Scientist: The target is methylmalonyl-CoA epimerase from Gemmatimonadota: MSERTLDHVGIAVPSLDEAIATWAALTEGPAAGRETVLDQGVEVVFVGSGHGRVELLAPTRADSPIARFLDRRGPGLHHLCYRVPDLRSALAAHASAGFELIDLEPRRGTHDHLVAFLHPRTSGGVLVELLEKRDRTVSAI

The starting binder is an antibody Fv, numbered sequentially along each chain: VH: QVQLVQSGAEVKKPGASVKVSCKAFGYDFDDYDMHWVRQAPGQGLEWVGWIDLEYDFTRYAQKFQGRVTMTRDTSISTAYMELSRLRSDDTAVYYCARALSPTDPRTIGYWGQGTMVTVSS VL: DIQMTQSPSSVSASVGDRVTIACQASQSSKKELNWYQQRPGKAPQLLIYKVSSLQSGVPSRFSGSGSGTDFTLTINSLQPEDFATYYCQQGDNIPWTFGGGTKLEIK

Co-folded model of the target and the binder:
């Protein structure tokens, strides 16, 4: 049984282009994996590699959840993402433990990984994403 | 000075749909969940469902799943409940009701005046 | 679904009396138990949340208590304006469910 791995920290920004320079300097890592998520009205890019990398999120349209976040809260920390070996099991366990699920079932996220969000009001105001990698090998105990 | 103002009474035939509106005043509309609760004449309270306005997801009581849709328009601080394939036993007063606080969605804090929906042949 | 059983279904009492209303949940509660007052022809209003916390503006003659599956609303020194129907509600599990109501009639 091992501790969960932080997959990334999500940061909401008005524009990816300006934010990339900042976070490349802070992480000393490259930008990679720029992707548009049409159904969410966002574009994303990772800066840095490995654990604790930053995912920058910028809106592509006014009705994007990220546009609403920026309007209400300004640019800044949006979510933490932890990897789990079995997302369906983790959701069941967290629901049983009193965490509120935003997503009742896993859904597809970027890079075709399975994701689900926990509501921030049962995690001290922090939006938490859980992620199961599609090609993950099972970890040793 | 939280206030929820609902649309007016509706008379519908079986098989039709109804859409009730609920306009919010006096608070930041997006911060609080909106519940819908109904009350048949002379009967108790029945939770229909809720919409989380910040993250835009819904939860419905099983008996309404497939017939109810809850939506919102944040630009005019208005929540909606649409109930389709109406039956005579859907005759009720429908209330919108705001959660007590952003961190307490499990308690209904403030109620609209109610909208009577009558379903008769 | 968690079933909420409320008793009595009605009660008649005099001004100044102490009245208790019981609410029993079909499963143990994590203290997400609320009470509402509904006056005739009006929308419900929150009285008590999380078992025992009074909502703002609610007179101190109202109190709530209980744990596990058994909960009580108490009205001390009943007043004429307390004529209403009272509902308990659980917020532990979706769907939220209400008790059947207790109609309080003033003699």
């Amino acid at each position: 049984m091992s501790e969960r791995t932080l997959d990334h920290v999500g940061i909401a920004v008005p524009s990816l282009d300006e934010a990339i320079a900042t976070w490349a300097a802070l992480t000393e890592g490259p930008a990679a994996g720029r992707e548009t998520v049409l159904d969410q009205g966002v574009e994303v890019v990772f800066v840095g590699s490995g654990h604790g990398r930053v995912e920058l999120l910028a809106p592509t349209r006014a009705d994007s959840p990220i546009a609403r976040f920026l309007d209400r809260r300004g640019p800044g920390l949006h979510h933490l993402c932890y990897r789990v070996p079995d997302l369906r099991s983790a959701l069941a366990a967290h629901a049983s433990a009193g965490f509120e699920l935003i997503d009742l079932e896993p859904r597809r996220g970027t890079h075709d990984h399975l994701v689900a969000f926990l509501h921030p009001r049962t995690s001290g105001g922090v939006l938490v994403e859980l992620l199961e990698k599609r090609d993950r090998t099972v970890s040793a105990i | 000075q939280v206030q929820l103002v609902q649309s007016g009474a509706e008379v519908k035939k079986p098989g039709a749909s109804v859409k009730v509106s609920c306009k919010a005043f006096g608070y930041d509309f997006d911060d609080y969940d909106m519940h819908w609760v109904r009350q048949a004449p002379g009967q108790g309270l029945e939770w229909v469902g809720w919409i989380d306005l910040e993250y835009d997801f819904t939860r419905y009581a099983q008996k309404f799943q497939g017939r109810v849709t809850m939506t919102r328009d944040t630009s005019i601080s208005t929540a909606y409940m649409e109930l389709s394939r109406l039956r005579s036993d859907d005759t009720a007063v429908y209330y919108c009701a705001r959660a007590l606080s952003p961190t307490d969605p499990r308690t209904i804090g403030y109620w609209g005046q109610g909208t009577m929906v009558t379903v008769s042949s | 679904d968690i079933q909420m059983t409320q008793s009595p279904s009605s009660v008649s009492a005099s001004v100044g009396d102490r009245v208790t209303i019981a609410c029993q949940a079909s499963q143990s509660s994590k203290k997400e138990l609320n009470w509402y007052q509904q006056r005739p022809g009006k929308a419900p209003q929150l009285l008590i949340y999380k078992v025992s916390s009074l909502q703002s503006g609610v007179p101190s003659r109202f109190s709530g208590s209980g744990s596990g599956t058994d909960f009580t609303l108490t009205i001390n020194s009943l007043q004429p304006e307390d004529f209403a129907t009272y509902y308990c509600q659980q917020g532990d599990n979706i769907p939220w469910t209400f008790g059947g109501g207790t109609k309080l009639e003033i003699k």

Where does it sit?

Colleague: Across a helical patch of the target, R68, F69, R72 and R73, and loops including E100, L101, I102, L104, H119 to T122 and L127. Every structure and binding outcome here comes from computation rather than measurement.

Scientist: Choose one label for the first round, heavy-chain P105I: beneficial, detrimental or neutral.

Colleague: Detrimental, in the prediction. This CDR-H3 proline rests against target R121. Isoleucine yields no reliable pose, so its contacts can't explain the loss.

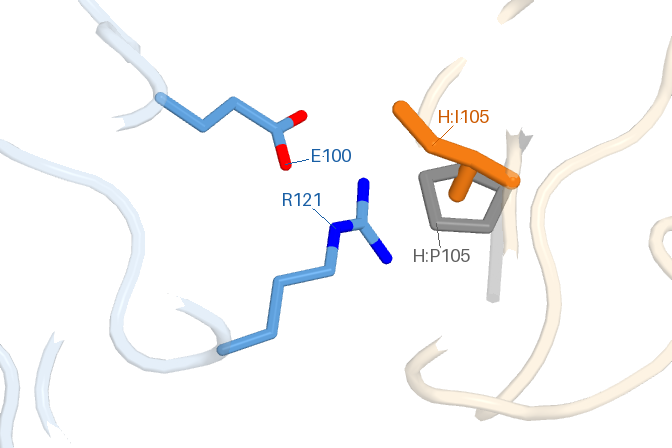
Heavy-chain P105I, with the old side chain gray, the new one orange, and target E100 and R121 blue. These views use one predicted model apiece and draw its polar contacts as dashes; the text goes by what most predictions agree on, which may be fewer bonds.

Scientist: Could you estimate whether light-chain V51A strengthens, weakens or preserves binding?

Colleague: Roughly preserves it, by this estimate. Neither residue at this CDR-L2 position keeps in contact with the target, which probably explains the indifference. The parent sequence keeps valine.

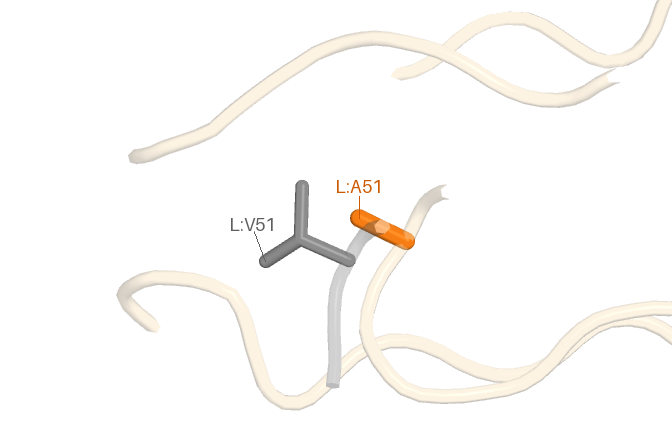
Light-chain V51A, with no target residue near enough to draw.

Scientist: Is the heavy-chain L53E variant a stronger binder?

Colleague: No, it's predicted to be far weaker. This CDR-H2 leucine has no consistent target contact, and the variant has no dependable pose. Perhaps another charge between heavy-chain D52 and E54 disturbs the loop.

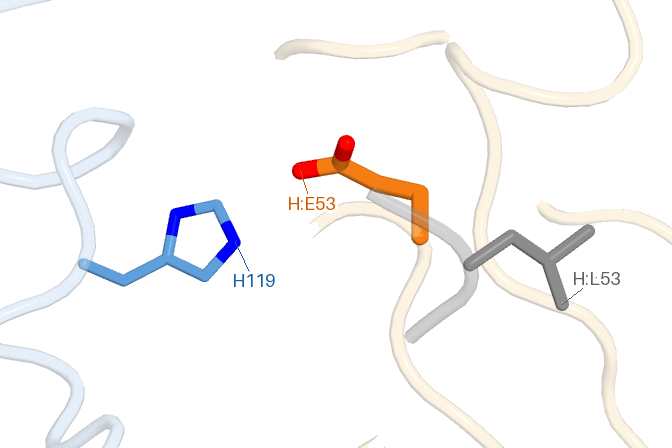
Heavy-chain L53E laid onto the parent's pose, near target H119.

Scientist: Which label fits heavy-chain P105W?

Colleague: Beneficial, as modelled. Proline touches only target R121, while tryptophan lies against both E100 and R121. Since isoleucine fares worse, the broad, flat ring probably matters more than simply replacing proline. W105 joins the parent sequence.

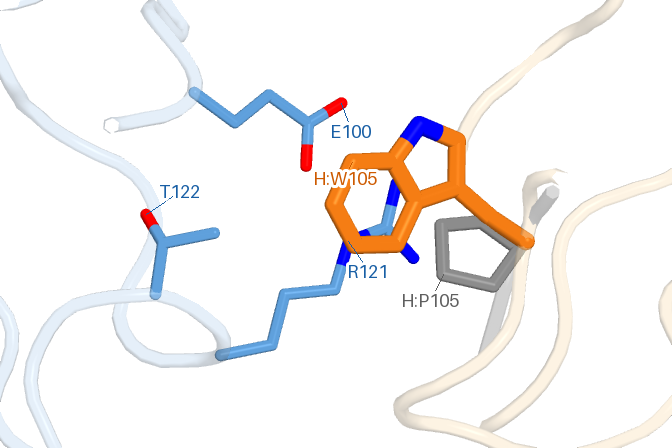
Heavy-chain P105W with target E100, R121 and T122.

Scientist: What's your best estimate for heavy-chain Y55L?

Colleague: It greatly weakens predicted binding. The CDR-H2 tyrosine nestles against target I102, H119, P120 and L127, a largely nonpolar patch. The leucine variant can't be placed confidently, suggesting that hydrophobicity alone doesn't replace the ring.

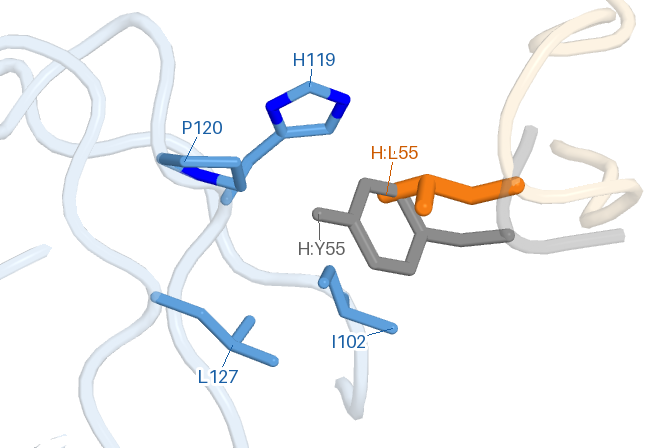
Heavy-chain Y55L with target I102, H119, P120 and L127.

Scientist: Does heavy-chain D33E make a stronger binder?

Colleague: No, a much weaker one is predicted. This CDR-H1 aspartate forms a salt bridge with target R121, close to the like charge of target E100. Glutamate keeps the charge but gives no trustworthy pose, so its extra length may not fit.

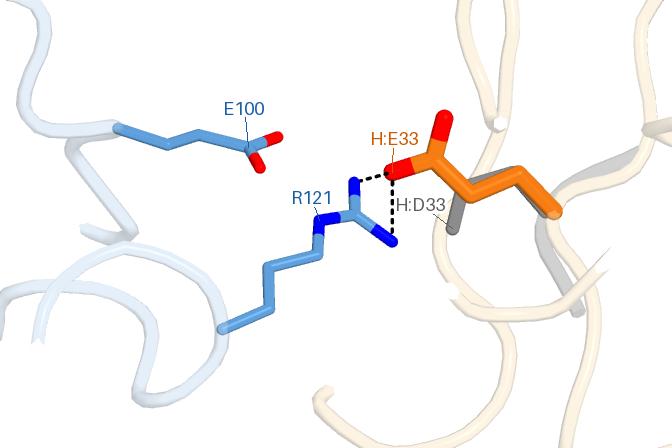
Heavy-chain D33E with target E100 and R121.

Scientist: How would you label heavy-chain D52H?

Colleague: Strongly detrimental, by prediction. The CDR-H2 aspartate hydrogen-bonds to target H119 and pairs with target R121. Histidine is bulkier and lacks the negative charge, so it probably can't do both jobs, though its pose is uncertain.

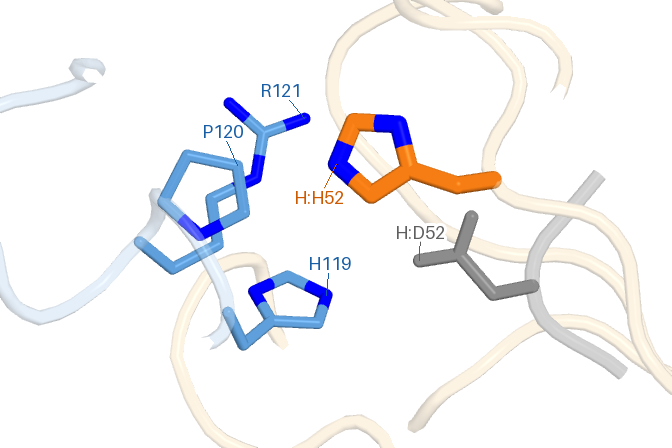
Heavy-chain D52H with target H119, P120 and R121.

Scientist: Would you expect heavy-chain E54W to strengthen, weaken or preserve binding?

Colleague: Strengthen it, by this estimate. The CDR-H2 glutamate has a salt bridge with target R73. Tryptophan instead spreads over target R68, F69, R72 and R73, with a backbone hydrogen bond to R68. Arginines offer flat groups and hydrocarbon stems for a ring to lie on, which apparently outweighs losing both the bridge and heavy-chain D30's packing against target R72. W54 is carried forward.

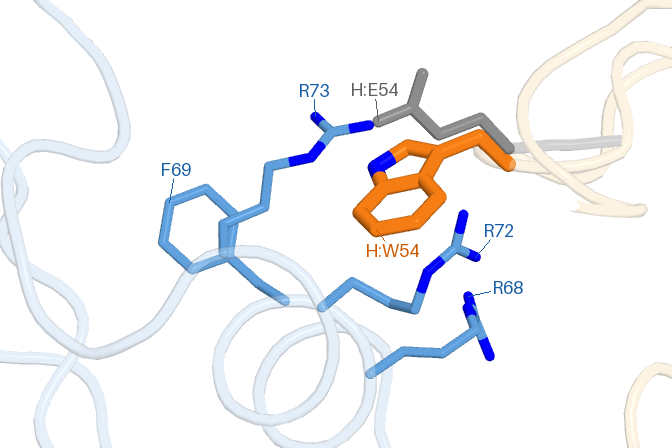
Heavy-chain E54W with target R68, F69, R72 and R73.

Scientist: Is heavy-chain F57S a stronger binder?

Colleague: No, it's modelled as weaker. The CDR-H2 phenylalanine presses against target I102 and H119, whereas serine only grazes I102. Heavy-chain D52 loses its bridge to target R121, and heavy-chain R59 its hydrogen bonds to the target backbone at L101 and I102. New contacts from heavy-chain W50 and R59 to target E100 don't appear to compensate.

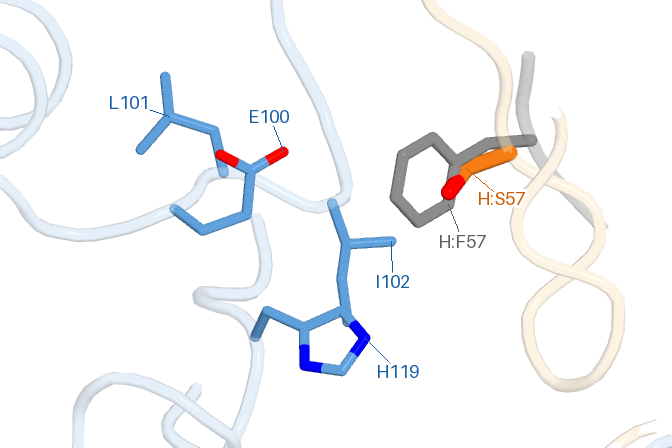
Heavy-chain F57S with target E100, L101, I102 and H119.

Scientist: And your label for heavy-chain F57V?

Colleague: Detrimental, as computed. Valine is nonpolar, yet it too hardly reaches target I102. Heavy-chain D52 again loses its bridge, and heavy-chain R59 its bond to target I102. Both replacements suggest that the ring fills space and supports its neighbours.

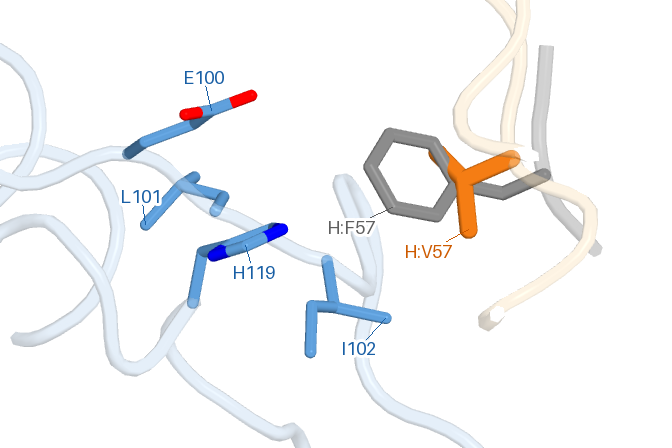
Heavy-chain F57V with target E100, L101, I102 and H119.

Scientist: What do you estimate heavy-chain W54L does to binding?

Colleague: Weakens it, by this estimate. Of tryptophan's four target partners, leucine retains only R72, and heavy-chain R59 loses its bond to the backbone of target I102. Leucine seems too small to span the helical patch.

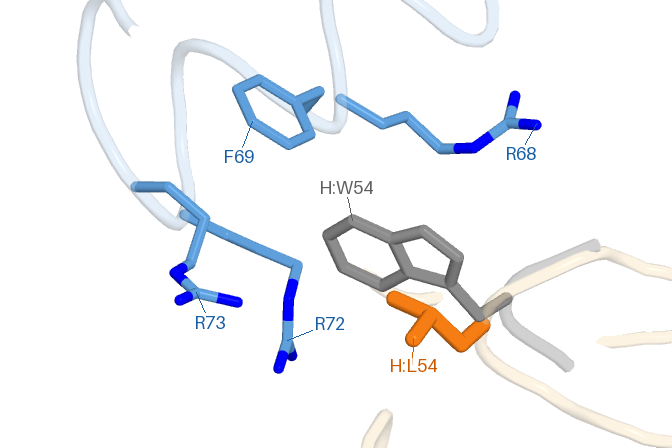
Heavy-chain W54L with target R68, F69, R72 and R73.

Scientist: Does the heavy-chain Y55R variant bind more strongly?

Colleague: No, far more weakly in the prediction. No reliable pose emerges to replace tyrosine's fit against target I102, H119, P120 and L127. A flexible cation probably suits that patch poorly, and as with leucine, the aromatic ring is gone.

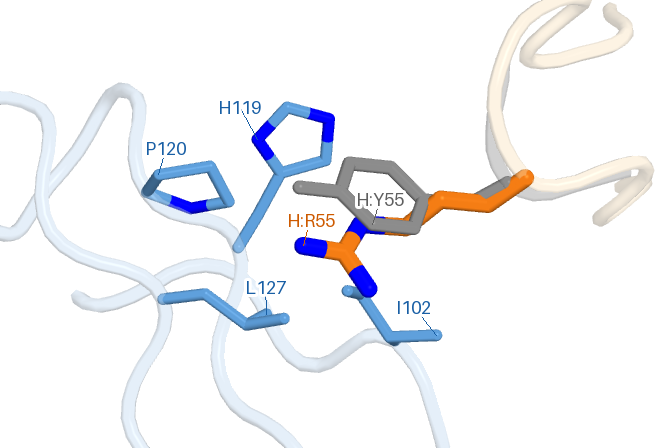
Heavy-chain Y55R laid onto the parent's pose, with target I102, H119, P120 and L127.

Scientist: Is heavy-chain D31E beneficial, detrimental or neutral?

Colleague: Beneficial, as predicted. In the parent sequence, this CDR-H1 aspartate already bridges target R72 and R73. Glutamate keeps both bridges and also lies against that R72, plausibly through its extra methylene. Heavy-chain D30 gains a bridge to target R68 too. E31 enters the parent sequence.

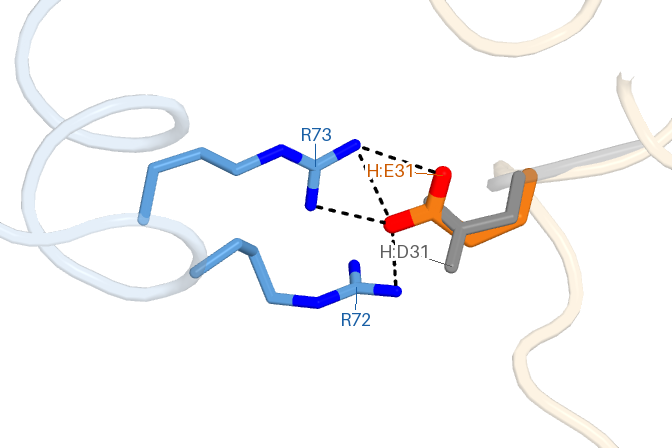
Heavy-chain D31E with target R72 and R73.

Scientist: Could you give me your estimate for heavy-chain W54E?

Colleague: It weakens modelled binding substantially. Tryptophan now rests on target R68 and R72. Glutamate recovers its original bridge to target R73, but heavy-chain E31 loses its own. The two acids may compete for one arginine, on top of the lost ring packing.

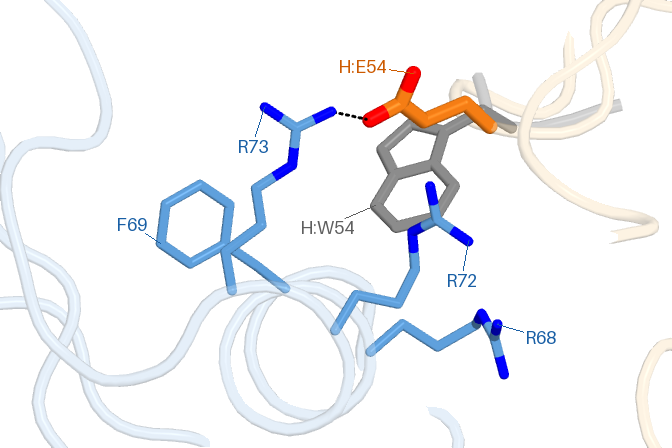
Heavy-chain W54E with target R68, F69, R72 and R73.

Scientist: Is the heavy-chain R59I variant stronger?

Colleague: No, it's computed to be much weaker. This CDR-H2 arginine hydrogen-bonds to the backbone of target L101 and leans on target L104. Isoleucine's side chain can't make that bond. The antibody adopts a different pose, with isoleucine just brushing target P30 and A31, so arginine may help fix the orientation.

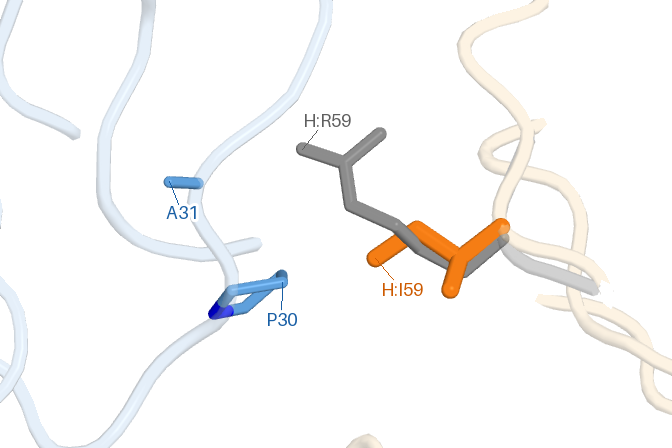
Heavy-chain R59I, with the parent laid onto the variant's pose, near target P30 and A31.

Scientist: Choose a label for heavy-chain D33L.

Colleague: Strongly detrimental, in the model. Leucine can't replace aspartate's salt bridge to target R121, and its placement is uncertain. Together with the glutamate round, this suggests that both charge and short reach matter.

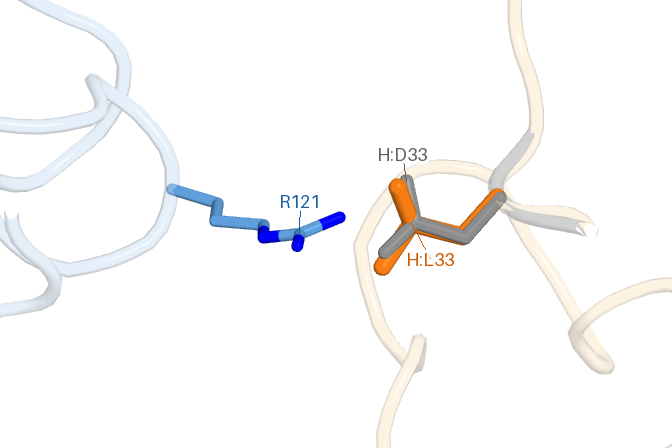
Heavy-chain D33L laid onto the parent's pose, with target R121.

Scientist: Which design ranks best overall?

Colleague: Heavy-chain D31E+E54W+P105W, predicted to bind far better than the start, with a moderately confident interface: VH: QVQLVQSGAEVKKPGASVKVSCKAFGYDFDEYDMHWVRQAPGQGLEWVGWIDLWYDFTRYAQKFQGRVTMTRDTSISTAYMELSRLRSDDTAVYYCARALSPTDWRTIGYWGQGTMVTVSS VL: DIQMTQSPSSVSASVGDRVTIACQASQSSKKELNWYQQRPGKAPQLLIYKVSSLQSGVPSRFSGSGSGTDFTLTINSLQPEDFATYYCQQGDNIPWTFGGGTKLEIK

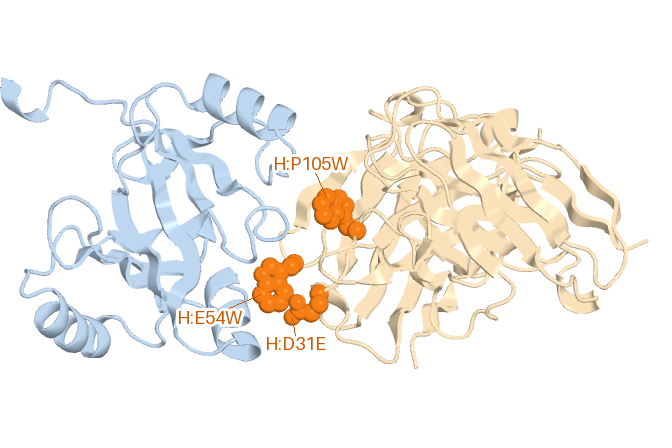
The whole complex, target pale blue and binder pale orange, with the side chains of heavy-chain D31E+E54W+P105W as orange spheres.

Scientist: What does this target want from a binder?

Colleague: The predictions favor acids and aromatic rings on the heavy chain. Heavy-chain D28, D30 and E31 pair with the target's helical arginines, with glutamate preferred to aspartate at 31. Heavy-chain 54 does better covering those arginines with tryptophan than adding another acid.

At the target's loops, they favor aspartates at heavy-chain 33 and 52 for target R121, with heavy-chain W105 lying against target E100, R121 and T122. Heavy-chain Y55 and F57 supply rings around target I102 and H119, and heavy-chain R59 donates a hydrogen bond to the target backbone.

On the heavy chain, the predictions argue against swapping those rings for nonaromatic side chains, lengthening D33, removing the charge at 33, 52 or 59, and putting an acid at 53, even though its leucine makes no steady contact with the target.